Engineer: The target is an Acinetobacter protein containing a gamma-butyrobetaine hydroxylase-like N-terminal domain, and the binder is a 91-residue minibinder.

Target sequence: MQAVKPELKVDVQSQAIDFIWPDYQARFSYQRLREICPCAFCRSKRIKNIALTHDQHVFVTELNHQGYGIQICFSDGHDKGIFPWEYLKNIP

Starting design: GYEDIMKELKKLGEKLVKETMKEFKGLTPEEIEKVKKHIENEYAEDILAVYKDELKKLSPEEQKKAKKALKEVIKDTAEEIAKALKAAAEN

Predicted complex (target, then binder):
């Protein structure tokens, strides 16, 4: 199965991002994106069942395309998250 | 203890790499290699940061051994899976 890059629509007013594939779309709030951050640190904490500590009011400060996914940087200084397109498409 | 922490680190490293690399099916061999290098360069330090308090309870020698074992498992696992993914992508 080939990975397809979605179109992104940033909704600053709602603090959310729409990810739009030809056959699927998903909308994630900035806070949801922070909660599901797939970097090794955040995944390791989730696997250890350790609550991630971050502000409830984080917002996205940068979006940097990486080909296979997108780096999303947050206002709490967390910038290690590179979100693969397949991860975003398959996350509940 | 040292043996428990080392076993947990190695299991976590394998699991993390396997879970992450499943997300890269359908990438080109060049993209797979880029992801593999990112994992090899970054994952050990991030995992070790989560185990910072547990590692501080170990001697410096034990910490060094555990870190080395984790890095080796990550490298070996990422290399094995990248090879399989590249083979699948080229066929």
């Amino acid at each position: 199965m080939q990975a397809v890059k979605p179109e992104l629509k940033v909704d600053v007013q709602s603090q959310a991002i729409d990810f739009i594939w030809p056959d699927y779309q998903a909308r994630f709030s900035y806070q949801r994106l922070r909660e599901i951050c797939p970097c090794a640190f955040c995944r390791s904490k989730r696997i250890k069942n350790i609550a991630l500590t971050h502000d409830q009011h984080v917002f996205v400060t940068e979006l940097n395309h990486q080909g296979y996914g997108i780096q999303i940087c947050f206002s709490d200084g967390h910038d290690k998250g590179i979100f693969p397109w397949e991860y975003l498409k398959n996350i509940p | 203890g040292y043996e428990d922490i080392m076993k947990e680190l190695k299991k976590l490293g394998e699991k993390l790499v396997k879970e992450t690399m499943k997300e890269f099916k359908g990438l080109t061999p060049e993209e797979i290699e880029k992801v593999k290098k990112h994992i090899e360069n970054e994952y050990a330090e991030d995992i070790l940061a989560v185990y910072k308090d547990e590692l501080k309870k170990l001697s410096p020698e034990e910490q060094k051994k555990a870190k080395k074992a984790l890095k080796e498992v990550i490298k070996d696992t990422a290399e094995e899976i990248a090879k399989a993914l590249k083979a699948a992508a080229e066929n």

How does it sit?

Analyst: All structures and binding effects here are computed predictions, not measurements. The binder's first two helices form the interface. Leu12, Lys15, Leu16, Tyr43, Asp46, Ala49 and Val50 surround the target helix running from Ala40 to Lys48. Binder Phe24, Leu27, Val35 and His38 cover a patch made of target Tyr68, Ile82 and Pro84. Binder Glu23, Asp46 and Glu54 form salt bridges with target Arg43, Lys80 and Lys48, respectively.

Engineer: What happens if the binder takes glycine 26 to proline and glutamate 42 to leucine?

Analyst: Predicted affinity decreases. Gly26, in a loop, only grazes the target's first residues, and Glu42, on the second helix, brushes target Lys80. The variant has no reliable placement. Proline may restrict the loop and leucine removes a charge near a lysine, but either could be responsible.

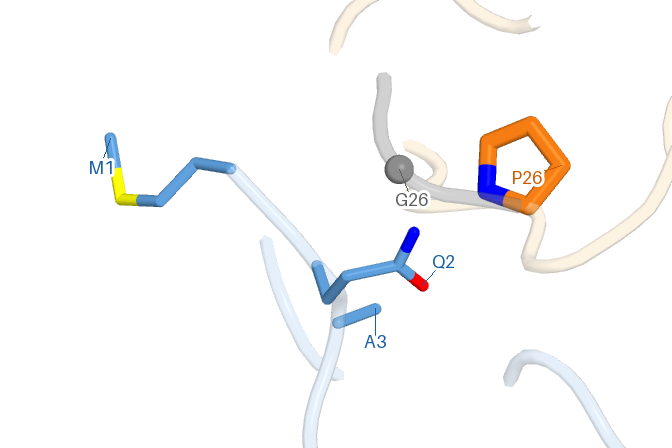
Glycine 26 to proline, overlaid on the earlier pose near target Met1, Gln2 and Ala3, with the old side chain gray, the new orange and target residues blue. Dashes in these pictures mark polar contacts in a single prediction; the text counts only contacts that most of the models share.

Engineer: And glutamate 31 to alanine with tyrosine 43 to lysine, both on the second helix?

Analyst: That variant scores far below the starting design, and its position is uncertain. Glu31 originally just reaches target Gly67, while Tyr43 rests against target Ala40. Trading an aromatic ring for a positive charge beside that small nonpolar residue is a plausible cause, though not an isolated one.

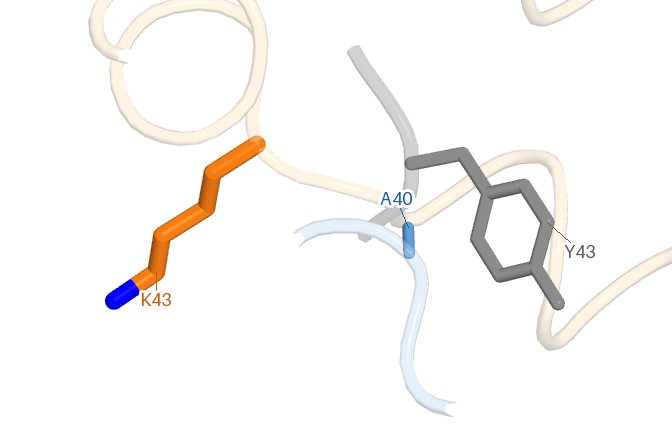
Tyrosine 43 to lysine, superimposed on the earlier pose beside target Ala40.

Engineer: What about glycine 26 to phenylalanine and lysine 34 to arginine?

Analyst: Predicted affinity is essentially unchanged. Phe26 lies against target Met1, Gln2, Ala3 and Glu86, while Arg34, on the second helix, loses the lysine's faint contact with target Gln66 and Tyr68. Covering a probably flexible chain end may be worth little.

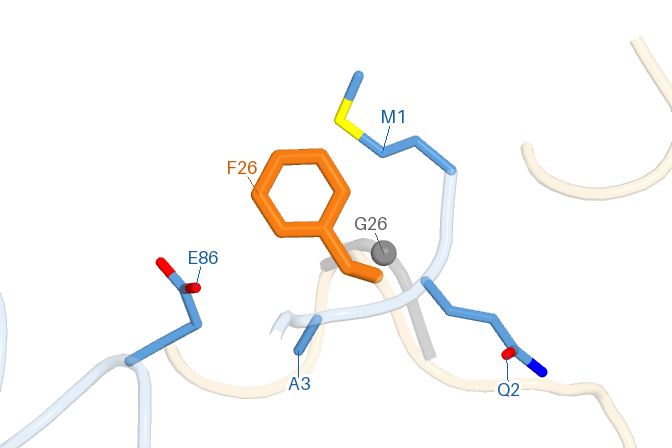
Glycine 26 to phenylalanine, with target Met1, Gln2, Ala3 and Glu86.

Engineer: Lysine 15 to alanine with aspartate 46 to asparagine?

Analyst: The pair is predicted to bind worse, with no dependable pose. Lys15 originally leans on target Ile47, and Asp46 sits against target Ala40 and Phe41 while pairing with Lys80. Alanine shortens one side chain and asparagine neutralizes the other, so both packing and charge attraction may suffer.

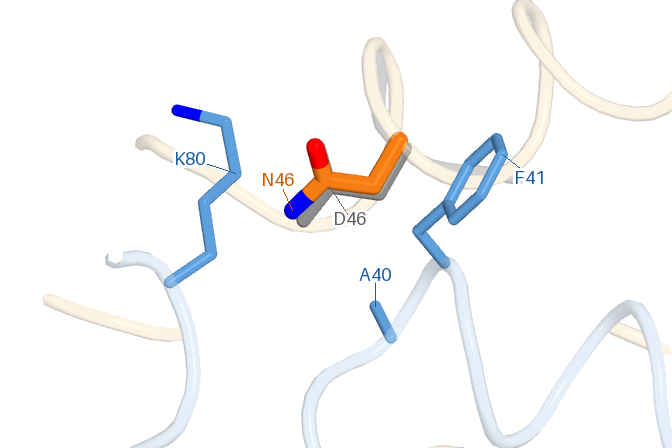
Aspartate 46 to asparagine, with target Ala40, Phe41 and Lys80.

Engineer: How do glycine 26 to tryptophan and aspartate 46 to arginine fare?

Analyst: Predicted affinity decreases sharply, and the binder finds no convincing position. Arginine replaces the acidic partner of target Lys80 with a like charge. Since a variant with phenylalanine at 26 holds level, I suspect the charge reversal, though the bulkier tryptophan could contribute.

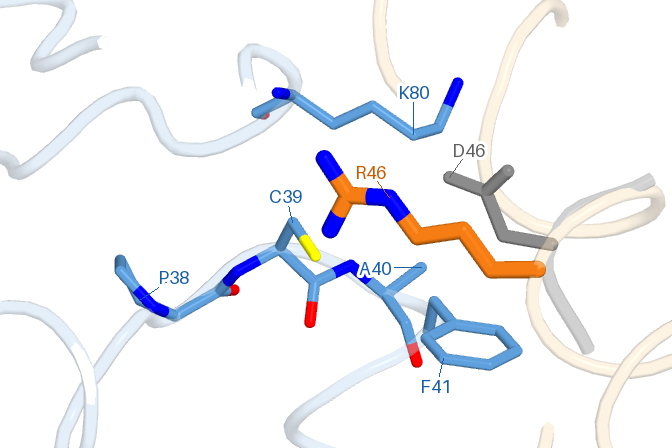
Aspartate 46 to arginine, overlaid on the earlier pose near target Ala40, Phe41 and Lys80.

Engineer: Suppose we take leucine 16 to glutamine and valine 50 to asparagine.

Analyst: This scores below the starting design. Leu16 originally meets target Ala40 and Arg43, and Val50 fits against target Phe41, Ser44 and Lys45. The new placement is unreliable, but polar amides are probably poor replacements for hydrocarbon on these flanks of the target helix.

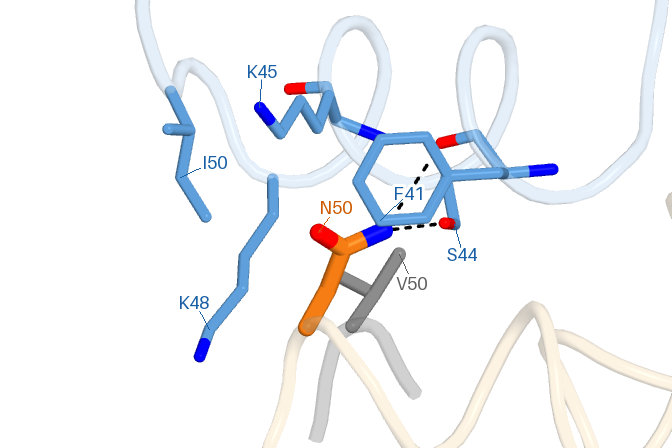
Valine 50 to asparagine, with target Phe41, Ser44 and Lys45.

Engineer: And leucine 27 to phenylalanine with glutamate 42 to leucine?

Analyst: It is predicted to bind far worse, without a trustworthy pose. Leu27, in the loop, rests on target Tyr68, where a rigid ring might crowd the fit. However, both variants carrying Leu42 lose ground, so removing the acid near target Lys80 could also matter.

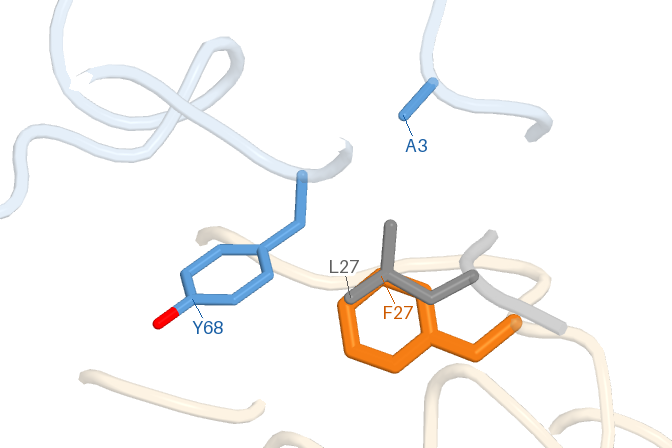
Leucine 27 to phenylalanine, superimposed on the earlier pose near target Ala3 and Tyr68.

Engineer: What do leucine 12 to glutamate and valine 35 to leucine do?

Analyst: Predicted affinity decreases, so the starting design remains the working design. Leu12 originally contacts target Ile47, and Val35 contacts target Tyr68. No clear pose emerges. A carboxylate is an unlikely partner for isoleucine, and the larger leucine may crowd the tyrosine.

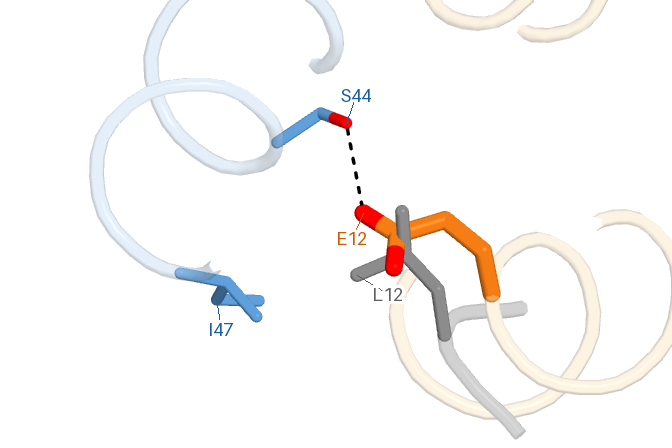
Leucine 12 to glutamate, with target Ser44 and Ile47.

Engineer: How about phenylalanine 24 to tyrosine and aspartate 46 to glutamate?

Analyst: This variant scores above the starting design and becomes the working design. Tyr24 keeps the ring contacts with target Tyr68 and Pro84. Glu46 loses the salt bridge to target Lys80 but still touches it, and now hydrogen-bonds to the backbone of target Ala40 and Phe41. Its extra methylene probably lets the carboxylate reach the start of that helix, where free backbone NH groups welcome negative charge. The tyrosine may share the credit.

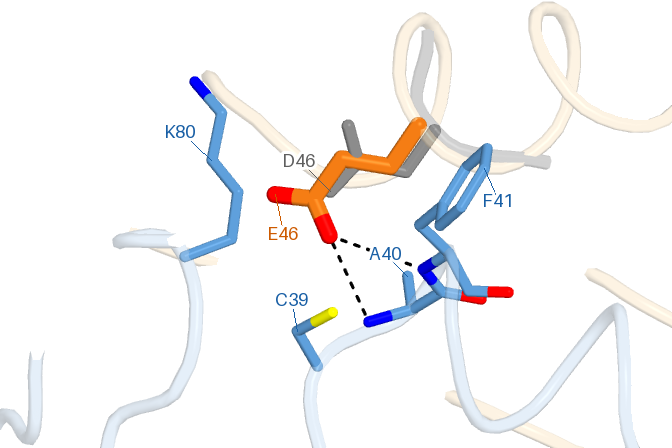
Aspartate 46 to glutamate, with target Cys39, Ala40, Phe41 and Lys80.

Engineer: From there, leucine 12 to valine and lysine 37 to histidine?

Analyst: The variant scores level with the working design and is not kept. Val12 still reaches target Ile47, and position 37 makes no lasting target contact with either side chain. A salt bridge appears between binder Glu19 and target Arg43, with no net predicted benefit.

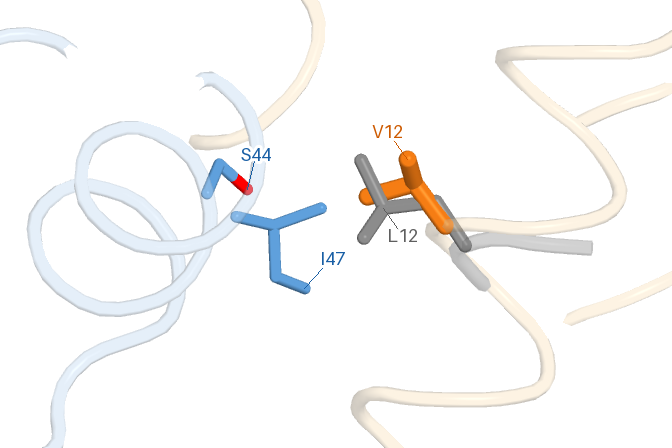
Leucine 12 to valine, with target Ser44 and Ile47.

Engineer: Alanine 49 to serine and valine 50 to threonine?

Analyst: These are predicted to bind worse. Both residues still touch target Phe41. Thr50 keeps target Lys45, loses Ser44 and gains a backbone-involving hydrogen bond with Lys48, while binder Lys34 gains a hydrogen bond to target Gln66. Those bonds apparently fail to offset placing hydroxyls against an aromatic ring, consistent with the Asn50 variant.

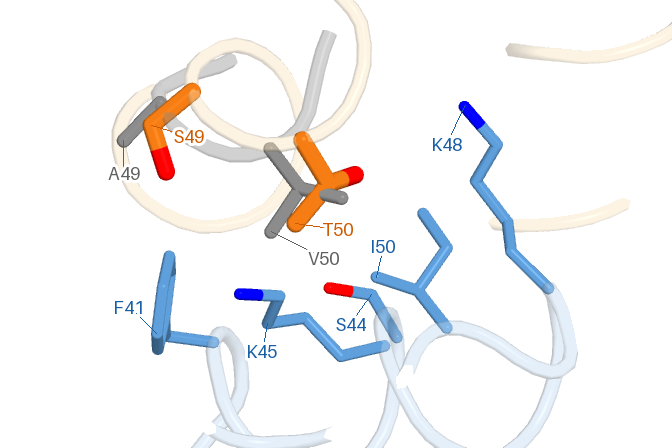
Valine 50 to threonine and alanine 49 to serine, with target Phe41, Ser44, Lys45 and Lys48.

Engineer: What follows from leucine 16 to isoleucine and isoleucine 81 to methionine?

Analyst: Predicted affinity increases, and both enter the working design. Ile16 keeps target Ala40 and Arg43 and adds Ser44 and Ile47. Binder Leu12 now also meets target Ser44, binder Thr20 hydrogen-bonds to target Arg43, and the binder's own Ile47 touches target Ala40. The differently branched side chain seems to seat the helices more snugly. Position 81, on the third helix, stays off the interface, although an indirect effect is possible.

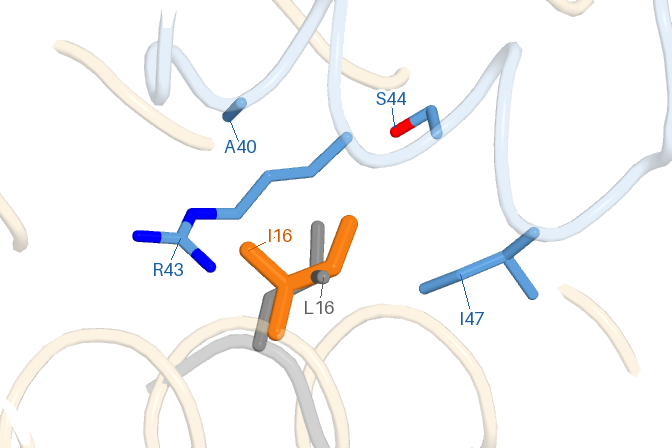
Leucine 16 to isoleucine, with target Ala40, Arg43, Ser44 and Ile47.

Engineer: And leucine 27 to valine with isoleucine 32 to alanine?

Analyst: The pair is predicted to bind better and is carried forward. Val27 only skims target Tyr68, which leucine lay firmly against, and position 32, on the second helix, has no stable target contact before or after. The contacts don't explain this gain.

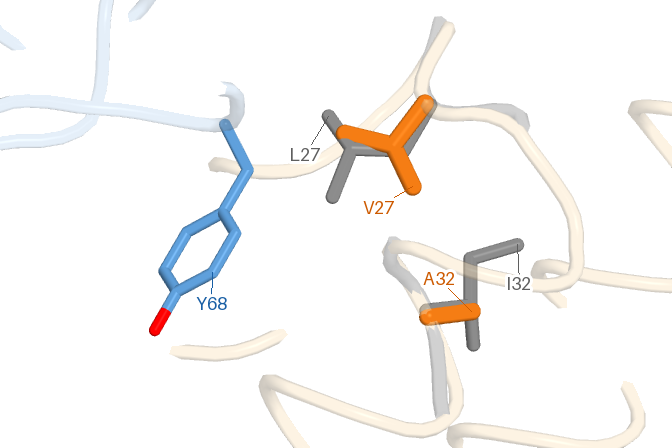
Leucine 27 to valine and isoleucine 32 to alanine, with target Tyr68.

Engineer: What about glutamate 19 to tryptophan and glutamate 46 to tyrosine?

Analyst: That scores far below the working design. Trp19, on the first helix, covers target Arg43 and Ile47, which the glutamate only brushed. Tyr46 still touches target Ala40, Phe41 and Lys80, but the backbone hydrogen bonds disappear. Added bulk seems unable to replace a well-placed carboxylate, though losing the acid near Arg43 may also hurt.

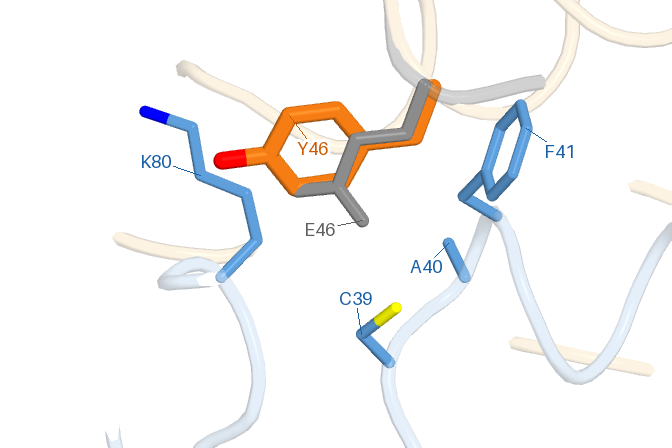
Glutamate 46 to tyrosine, with target Cys39, Ala40, Phe41 and Lys80.

Engineer: Lysine 15 to arginine together with lysine 37 to histidine?

Analyst: Predicted affinity holds steady, so the working design stays. Arg15 leans on target Ile47 as lysine does, probably because both offer a long hydrocarbon stem. His37 again has no consistent target partner.

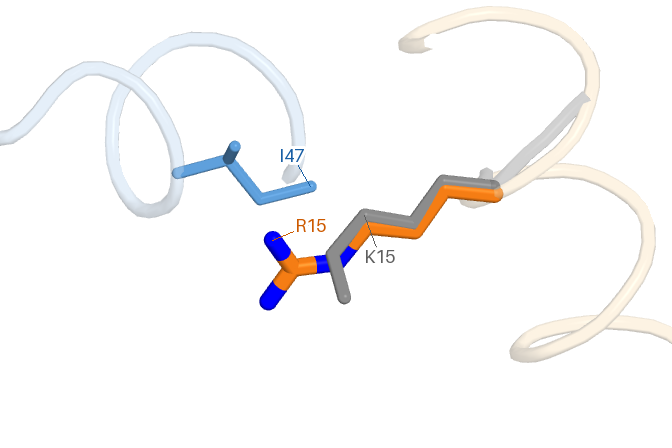
Lysine 15 to arginine, with target Ile47.

Engineer: And leucine 12 to valine with glutamate 90 to alanine?

Analyst: It scores about the same and is set aside. The shorter Val12 loses target Ser44 but retains Ile47, suggesting that the Ser44 contact is dispensable here. Position 90, near the binder's end, stays clear of the target.

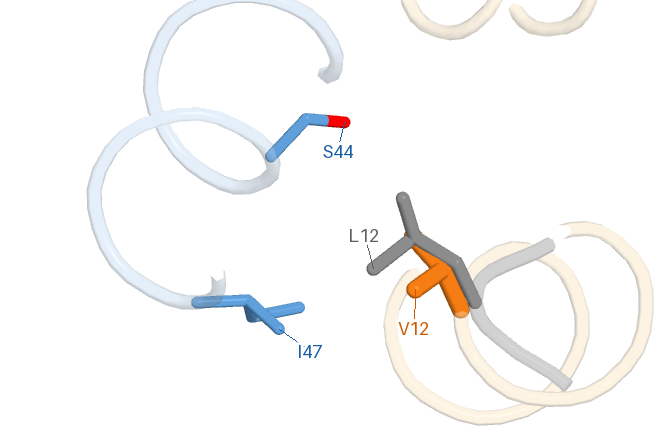
Leucine 12 to valine, beside target Ser44 and Ile47.

Engineer: What happens with glutamate 23 to arginine and glutamate 46 to lysine?

Analyst: There is a large decrease in predicted affinity, and no reliable pose. In the working design, Glu23 pairs with target Arg43 and touches Pro84 and Tyr87, while Glu46 bonds to the target backbone beside Lys80. Each reversal puts positive charge near a basic target residue, so repulsion is likely, though their shares can't be separated.

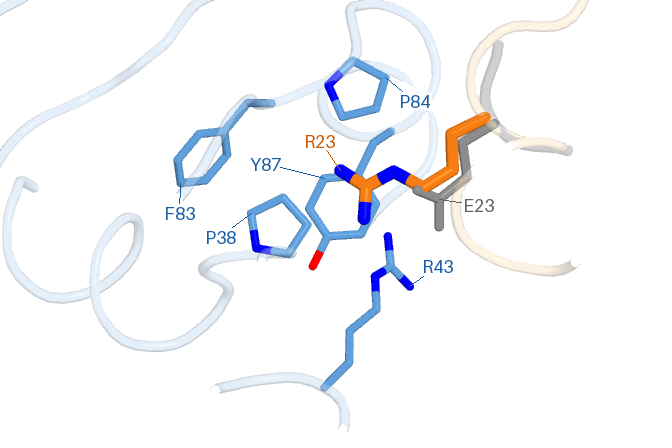
Glutamate 23 to arginine, overlaid on the earlier pose near target Arg43, Pro84 and Tyr87.

Engineer: How about lysine 15 to arginine and glutamate 54 to aspartate?

Analyst: The variant is predicted to bind about equally well and is not adopted. Arg15 keeps its contact with target Ile47, while the shorter Asp54 loses the salt bridge to target Lys48. That pairing, at the interface's edge, appears to contribute little.

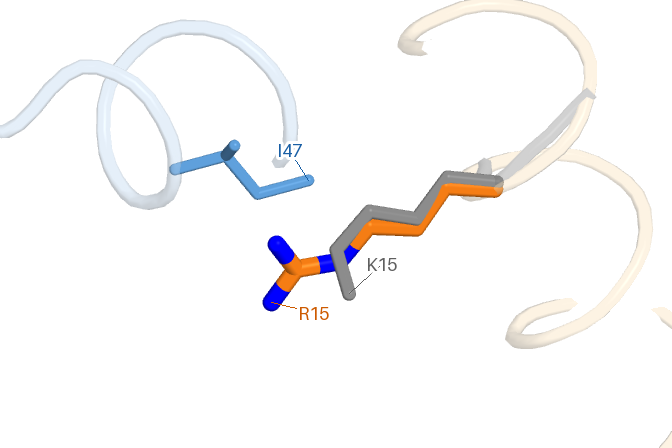
Lysine 15 to arginine, beside target Ile47.

Engineer: Which design comes out best overall?

Analyst: The working design, carrying Ile16, Tyr24, Val27, Ala32, Glu46 and Met81. It scores far above the start, with a confidently modelled interface. In that model, binder Gly26 also makes a backbone hydrogen bond with target Ala3, Thr28 touches target Gln2, and Glu31 forms a salt bridge with target Lys5.

Final design: GYEDIMKELKKLGEKIVKETMKEYKGVTPEEAEKVKKHIENEYAEEILAVYKDELKKLSPEEQKKAKKALKEVIKDTAEEMAKALKAAAEN

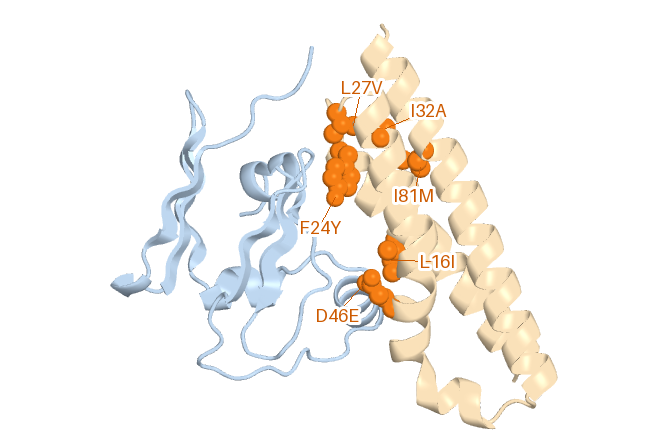
The whole final complex, with the target pale blue, the binder pale orange and side chains that differ from the start as orange spheres.

Engineer: So what does this target want from a binder?

Analyst: The predictions favor an acid at binder position 46, preferably glutamate, reaching the backbone of target Ala40 and Phe41, and Glu23 facing target Arg43. Around that target helix they favor nonpolar side chains: isoleucine at 16, leucine or valine at 12, alanine at 49, valine at 50, and the ring of Tyr43. Lysine or arginine serves at 15. Against target Tyr68, the best design uses an aromatic residue at 24 and compact valines at 27 and 35. Positions 37, 54 and 90 look tolerant.

Because the substitutions come in pairs, these assignments are inferences. The predictions argue against positive charge at 23, 43 or 46, losing the acid at 46 or possibly 42, polar groups at 12, 16, 49 or 50, and extra bulk beside target Tyr68.